# Editing a nanobody against an actinomycete superoxide dismutase

Target, superoxide dismutase from Actinomycetes (possibly a single domain): MKGANEAAEQLAQAREKGDNAAIVLLEKNLAFNLGGHANHSIWWKNLSPDGGDKPQGELASALDQQFGGFDKFRDQFSAAASAVQGSGWAWLGYDTLGKRLLTFQMYDQQSNVPFGTVPLLGLDVFEHAYYLQYKNVKADYIKAFWNVVNWPDVQARFAAAVSKTPGLIFP

Starting nanobody (VHH): QVQLVESGGGLVQAGGSLRLSCAASGFPEIEFMEAWYRQAPGKEREWVAAILVVDGSTKYADSVKGRFTISRDNAKNTVYLQMNSLKPEDTAVYYCYVVTTPKYWGQGTQVTVSA

Computed backbone of the complex, before any changes:
Amino acid sequence: MKGANEAAEQLAQAREKGDNAAIVLLEKNLAFNLGGHANHSIWWKNLSPDGGDKPQGELASALDQQFGGFDKFRDQFSAAASAVQGSGWAWLGYDTLGKRLLTFQMYDQQSNVPFGTVPLLGLDVFEHAYYLQYKNVKADYIKAFWNVVNWPDVQARFAAAVSKTPGLIFP
Amino acid sequence: QVQLVESGGGLVQAGGSLRLSCAASGFPEIEFMEAWYRQAPGKEREWVAAILVVDGSTKYADSVKGRFTISRDNAKNTVYLQMNSLKPEDTAVYYCYVVTTPKYWGQGTQVTVSA
Repeated sequence: MKGANEAAEQLAQAREKGDNAAIVLLEKNLAFNLGGHANHSIWWKNLSPDGGDKPQGELASALDQQFGGFDKFRDQFSAAASAVQGSGWAWLGYDTLGKRLLTFQMYDQQSNVPFGTVPLLGLDVFEHAYYLQYKNVKADYIKAFWNVVNWPDVQARFAAAVSKTPGLIFP
Repeated sequence: QVQLVESGGGLVQAGGSLRLSCAASGFPEIEFMEAWYRQAPGKEREWVAAILVVDGSTKYADSVKGRFTISRDNAKNTVYLQMNSLKPEDTAVYYCYVVTTPKYWGQGTQVTVSA
């Protein structure tokens, strides 16, 4: 939040001066800092040292229906994470427009997000996150992630996303 | 091979402090998360604190928040648990726990807090 609050203050000053070129850069910085805060806030709750295993309940049923099972979902998510170039995230999200689960890559903290998607489960794949020392370090990082997923948290987020779907985009 | 060497346990009076250490070595896999658990006599093992290896961010059980601090020395591959304002309820065997592709447990170190 600190970086986002600083960007908001600078935006107010740039508006007062009429500096519209500075505003564009400050808005990009604000988006990055808000995205970073939201992503890491969700991600911490997505993780537990007691985590791992598989989801249950409505989320498990949805993953079975939409991806053909948990293993196929895990493979798809892991491939998305592995393929991020530079710094970004892999996400499982709920598409409120199509009322379905999907995976996507996020660039930096804010880019390449499908419109109207609620994030459910993330994996930070910024270059510093997996210690780029040897060619298999990223793959081992992704494998270890599955041992710390807090499925109860992801399940609660899915339930909340489904229940809050009504909005300006849909009736 | 894989070693988790815990130290720093002991007997302390209520209100006192202890620092636990866990030196880790020999992992063929990348470490994702390190944590401390504890188990009091007759109770289930419970989570206390965790730290993400990648960025050093931390998470705490409500019962210890504000009193315990987990930290890591990357150069020594050692994780610490600083325990302040100790209570008799904190009496337990404390275990180091490391998550890689497999999960590893330390042998435990006894912490006893007398009234």

The site comprised helical target residues, including Trp43, Trp44 and much of Asp140 to Val148, together with a loop from Leu47 to Gly51. The binder's CDR1 met a hydrophobic patch around target Tyr141, CDR2 lay against the tryptophans, CDR3 hydrogen-bonded to Asn147, and the framework covered Pro49. Residues are numbered sequentially along each chain, not by an antibody scheme.

All structures and binding changes were computed, not measured. Each mutant was built on the running best, initially the starting nanobody, and compared with it.

## 1. Phe32Trp/Thr101Ser

For Phe32Trp/Thr101Ser, the predicted binding verdict was unfavorable. In CDR1, Trp32 kept the phenylalanine's contacts with target Leu47, Leu123, Tyr141, Ala144, Phe145 and Val148, reached Trp43, and hydrogen-bonded to the Tyr141 backbone. In CDR3, Ser101 lost a faint contact with target Ala144. The added contacts did not explain the decline, and neither edit was isolated.

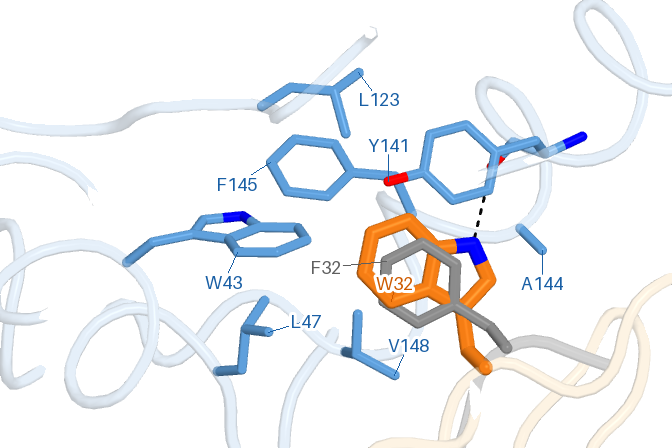
Phe32Trp among target Trp43, Leu47, Tyr141 and Phe145, with the old side chain gray, the new one orange and target residues blue. Only one of the repeated predictions is pictured each time, with dashes for its possible hydrogen bonds; some don't hold up in repeat predictions, and the text doesn't count them.

## 2. Lys59Trp/Thr100Tyr

The model predicted impaired binding for Lys59Trp/Thr100Tyr. Lys59 in CDR2 had rested against target Trp44 and hydrogen-bonded to the Leu47 backbone; Trp59 touched both and bonded to the Trp44 backbone instead. Tyr100 in CDR3 merely kept the main-chain bond to target Asn147. Binder Phe32 lost target Leu123 and binder Leu52 lost Trp44, suggesting that the added bulk shifted neighboring side chains.

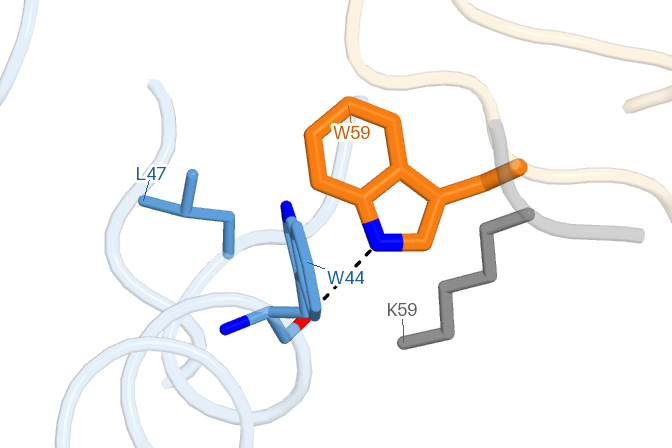
Lys59Trp beside target Trp44 and Leu47.

## 3. Phe32Trp/Val54Asn

Phe32Trp/Val54Asn underperformed the running best in predicted binding. Trp32 again reached target Trp43 but lost Ala144, while Asn54 in CDR2 kept target Ala129 and lost His128. Hydrogen bonds from binder Tyr97 and Thr100 to target Pro49 and Asn147 disappeared. Both Trp32 mutants had fared worse, so the larger ring may have fitted poorly, although it was never tested alone.

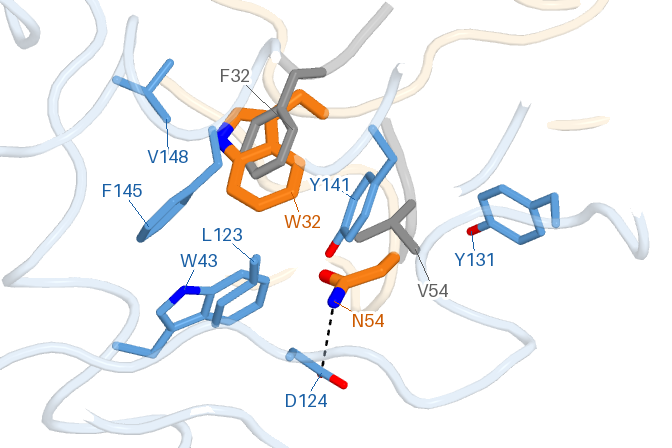
Phe32Trp/Val54Asn with target Trp43, Leu123, Tyr131 and Tyr141.

## 4. Thr58Asn

In predicted binding, the Thr58Asn mutant was essentially unchanged. Either side chain at this CDR2 position only grazed target Trp44, so exchanging one small polar group for another probably mattered little.

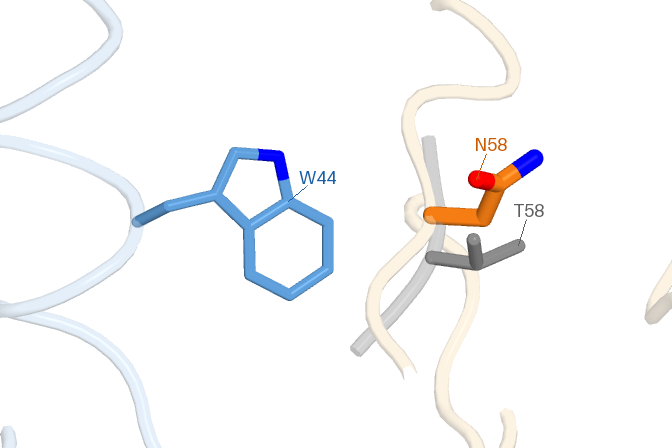
Thr58Asn near target Trp44.

## 5. Tyr97Arg/Thr100Asn

Upon Tyr97Arg/Thr100Asn, the complex was predicted to form about as readily. In CDR3, Arg97 gave up the tyrosine's packing and hydrogen bond with target Pro49, while Asn100 kept the main-chain bond to Asn147 and gained Ala144. Binder Tyr37 switched its hydrogen bond from target Asp50 to the Pro49 backbone, possibly compensating.

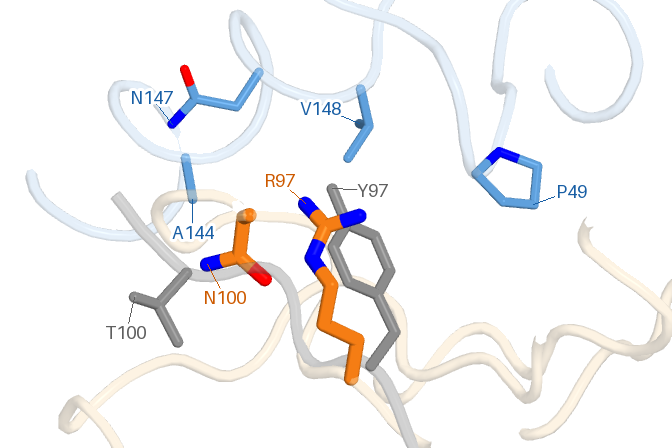
Tyr97Arg/Thr100Asn with target Pro49, Ala144 and Asn147.

## 6. Val53Thr/Thr101Leu

For Val53Thr/Thr101Leu, the predicted verdict was strongly unfavorable, and the binder could not be placed reliably. Val53 in CDR2 had made no consistent target contact, and Thr101 had only brushed target Lys143, Ala144 and Asn147. Such marginal contacts did not explain the loss; either edit might have altered a loop's shape.

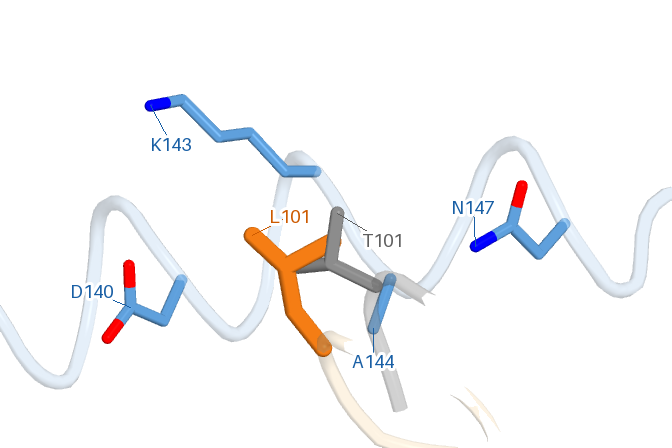
Thr101Leu near target Asp140, Lys143, Ala144 and Asn147.

## 7. Phe32His/Thr101Lys

The model predicted severely impaired binding for Phe32His/Thr101Lys and found no dependable arrangement of the complex. Histidine brought a polar ring to the position facing the target's hydrophobic patch, and lysine added positive charge near target Lys143. Either could have been responsible.

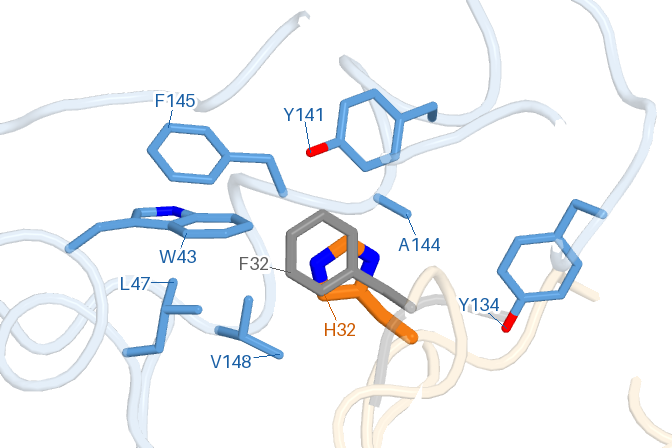
Phe32His among target Trp43, Leu47, Tyr141 and Phe145.

## 8. Phe32Val

Phe32Val roughly matched the running best in predicted binding. Valine retained target Tyr141 and Ala144 but no longer reached Leu47, Leu123, Phe145 or Val148. The ring was thus dispensable here despite its broad contacts, and a small nonpolar side chain apparently sufficed.

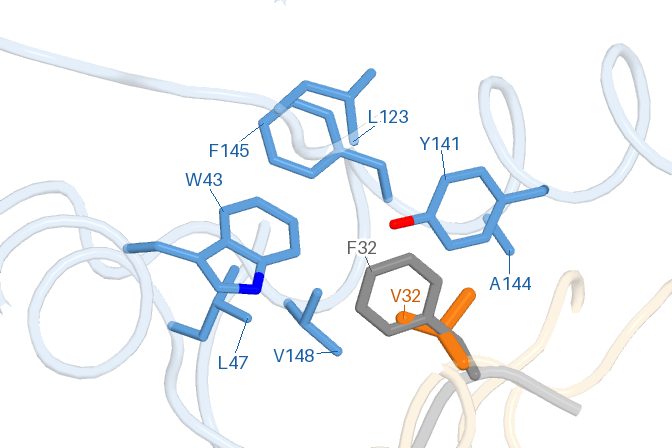
Phe32Val with target Leu47, Leu123, Tyr141, Ala144, Phe145 and Val148.

## 9. Val53Ile/Ser57Ile

Binding-wise, the Val53Ile/Ser57Ile mutant was predicted to be little changed. Within CDR2, Ile53 newly reached target Tyr131, and Ile57 lay against Trp44 as the serine had. Binder Leu52 lost its own contact with Trp44, which may have offset any gain.

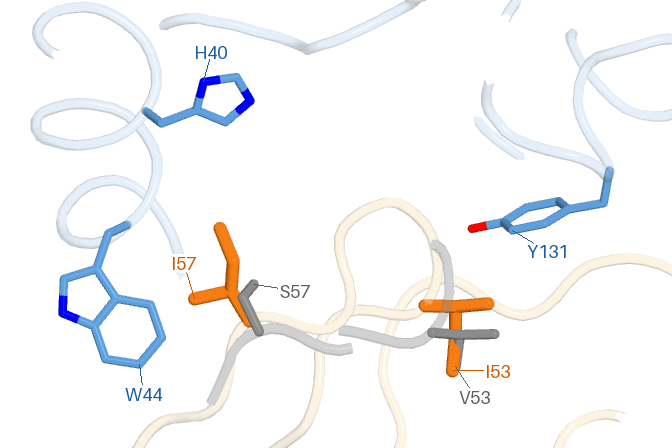
Val53Ile/Ser57Ile with target His40, Trp44 and Tyr131.

## 10. Phe32Val/Val54Tyr

Upon Phe32Val/Val54Tyr, the complex was predicted to form less readily. Val32 touched only target Ala144 and Val148, and Tyr54 exchanged His128 and Ala129 for Trp43 and Tyr141. A new salt bridge between binder Glu29 and target Lys143 did not prevent the decline. Because Phe32Val alone had been neutral, the bulky Tyr54, or its pairing with Val32, was the likely cause.

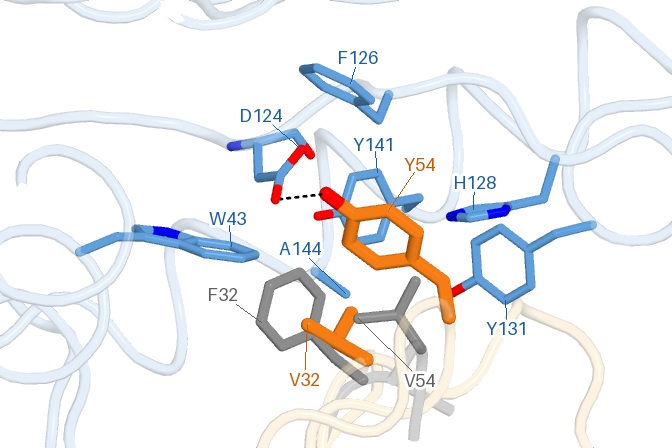
Phe32Val/Val54Tyr with target Trp43, His128, Tyr141 and Ala144.

## 11. Pro28Thr

For Pro28Thr, the predicted verdict was favorable, and this mutant became the running best. Pro28 in CDR1 had no stable target contact, and threonine only skimmed target Asp140. Binder Val54 meanwhile moved from target Ala129 to Tyr131. Direct contact hardly accounted for the gain; removing proline's backbone constraint may have let CDR1 settle better.

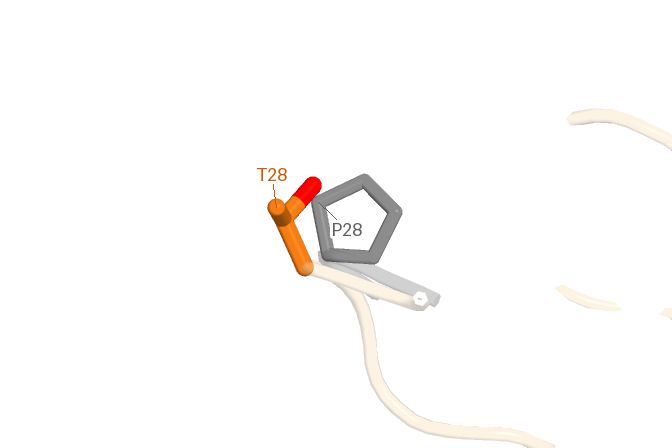
Pro28Thr, with no target residue close enough to be drawn.

## 12. Ile30Val/Thr101Val

The model predicted essentially unaltered binding for Ile30Val/Thr101Val. Val30 in CDR1 preserved the isoleucine's contacts with target Tyr131, Val137, Asp140 and Tyr141. Val101 kept the main-chain bond to target Asn147 that Thr101 made in the running best, and added contact with Lys143. Both edits conserved a compact, beta-branched shape, which may explain the tolerance.

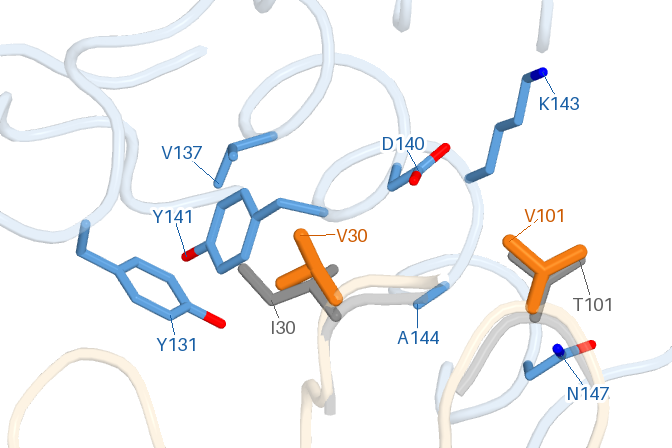
Ile30Val/Thr101Val with target Val137, Tyr141, Lys143 and Asn147.

## 13. Lys59Arg/Tyr97Gln

Lys59Arg/Tyr97Gln was about level with the running best in predicted binding. Arg59 stayed against target Trp44 but lost the lysine's hydrogen bonds to the Trp44 and Leu47 backbones, and Gln97 largely withdrew from Pro49. Binder Lys103 gained a bond to the Pro49 backbone, so, as with Arg97, another residue may have stood in for Tyr97.

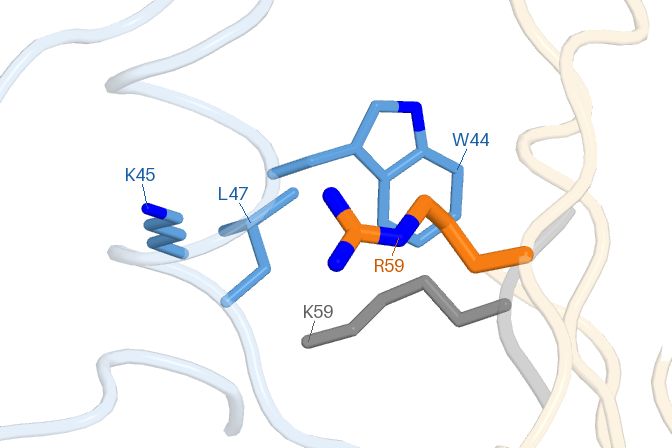
Lys59Arg beside target Trp44, Lys45 and Leu47.

## 14. Phe32Met/Met33Arg

Predicted binding of the Phe32Met/Met33Arg mutant was greatly impaired, and no trustworthy binding geometry emerged. Met33 in CDR1 had nestled against target Leu47, Pro49 and Val148, a nonpolar setting ill suited to a charge. Since position 32 had tolerated valine, arginine was the likelier cause, though the edits were not separated.

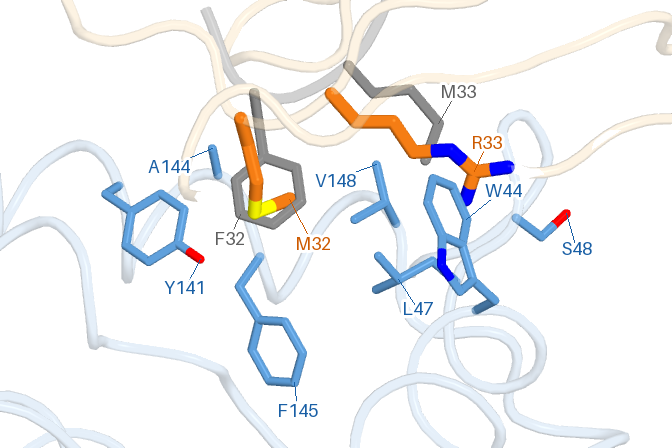
Phe32Met/Met33Arg with target Leu47, Ser48, Tyr141 and Val148.

## 15. Ile30Val/Val54Ile

Upon Ile30Val/Val54Ile, the complex was predicted to form more readily, and both edits joined the running best. Val30 lost target Tyr131 but kept Val137, Asp140 and Tyr141. Ile54 left target His128 and Tyr131, giving up a main-chain bond to the latter, retained Tyr141, and gained Trp43 and Ala129. Binder Tyr97 and Lys103 also lost hydrogen bonds. Better hydrophobic fit may have outweighed these losses, but neither edit was isolated. Tyr54 had also reached Trp43 and Tyr141, so side-chain shape probably mattered beyond contact alone.

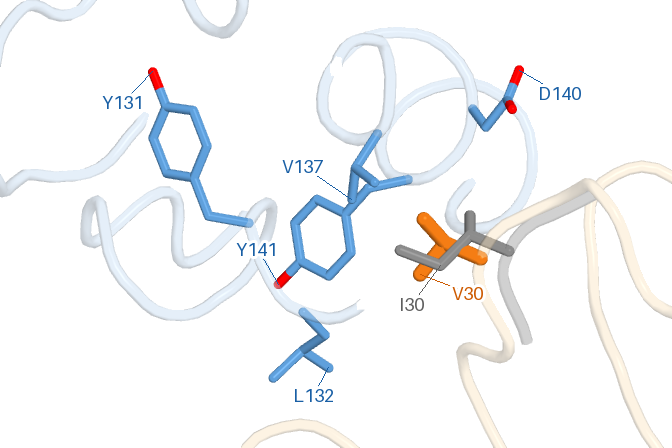
Ile30Val near target Tyr131, Val137, Asp140 and Tyr141.

## 16. Asp55Asn/Ser57Ala

For Asp55Asn/Ser57Ala, the predicted verdict was favorable, and both CDR2 edits were carried forward. Asp55 had lightly touched target His40, and Asn55 brushed Trp43 as well. Ala57 settled against target Trp44, which Ser57 only grazed in the preceding running best. Removing a charge and a hydroxyl beside these aromatic rings may have made them easier to bury, though the two contributions were not resolved.

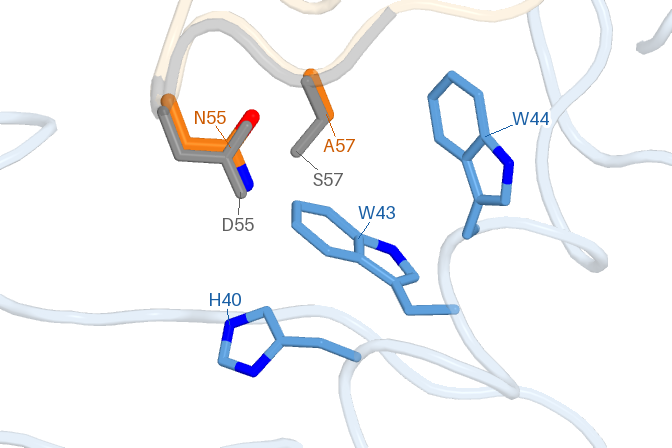
Asp55Asn/Ser57Ala with target His40, Trp43 and Trp44.

## The best design and what the target favors

The best design overall carried Pro28Thr/Ile30Val/Val54Ile/Asp55Asn/Ser57Ala. It was predicted to bind far better than the starting nanobody, with moderate confidence in the modelled interface.

Final sequence: QVQLVESGGGLVQAGGSLRLSCAASGFTEVEFMEAWYRQAPGKEREWVAAILVINGATKYADSVKGRFTISRDNAKNTVYLQMNSLKPEDTAVYYCYVVTTPKYWGQGTQVTVSA

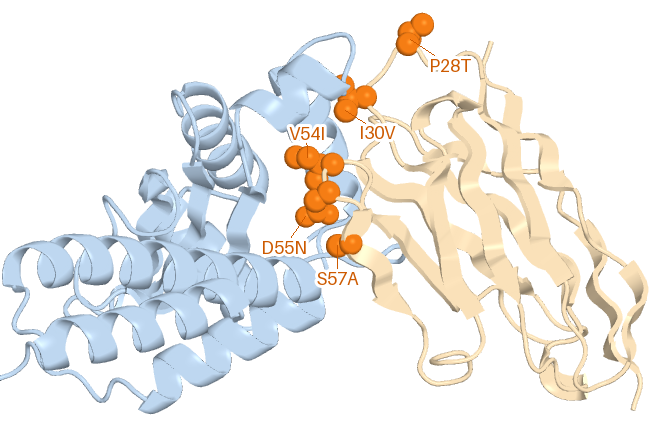
The whole final complex, with the target pale blue, the binder pale orange and side chains that differ from the start as orange spheres.

The predictions favored nonpolar side chains of moderate size over the target's hydrophobic surface. Binder Val30, Phe32 and Met33 covered the region from target Tyr141 to Val148, while Leu52, Ile54 and Ala57 met Trp43, Trp44 and Leu47. Threonine was preferred to proline at binder position 28, and neutral asparagine at 55 accompanied a gain.

Around this core, binder Tyr37 and Trp47, neither of them varied, held target Pro49 and Asp50. Binder Lys59 bonded to the target backbone at Trp44 and Leu47, although arginine was tolerated. Binder positions 100 and 101 engaged target Asn147 through their main chain, with threonine or asparagine accepted at 100 and threonine or valine at 101.

On evidence from paired edits, the predictions argued against tryptophan at binder position 32, tyrosine or asparagine at 54, and large aromatics at 59 and 100 together. The steepest losses involved histidine at 32, arginine at 33, and leucine or lysine at 101, each alongside another edit. Overall, the model favored modest changes in shape and polarity over added bulk or charge.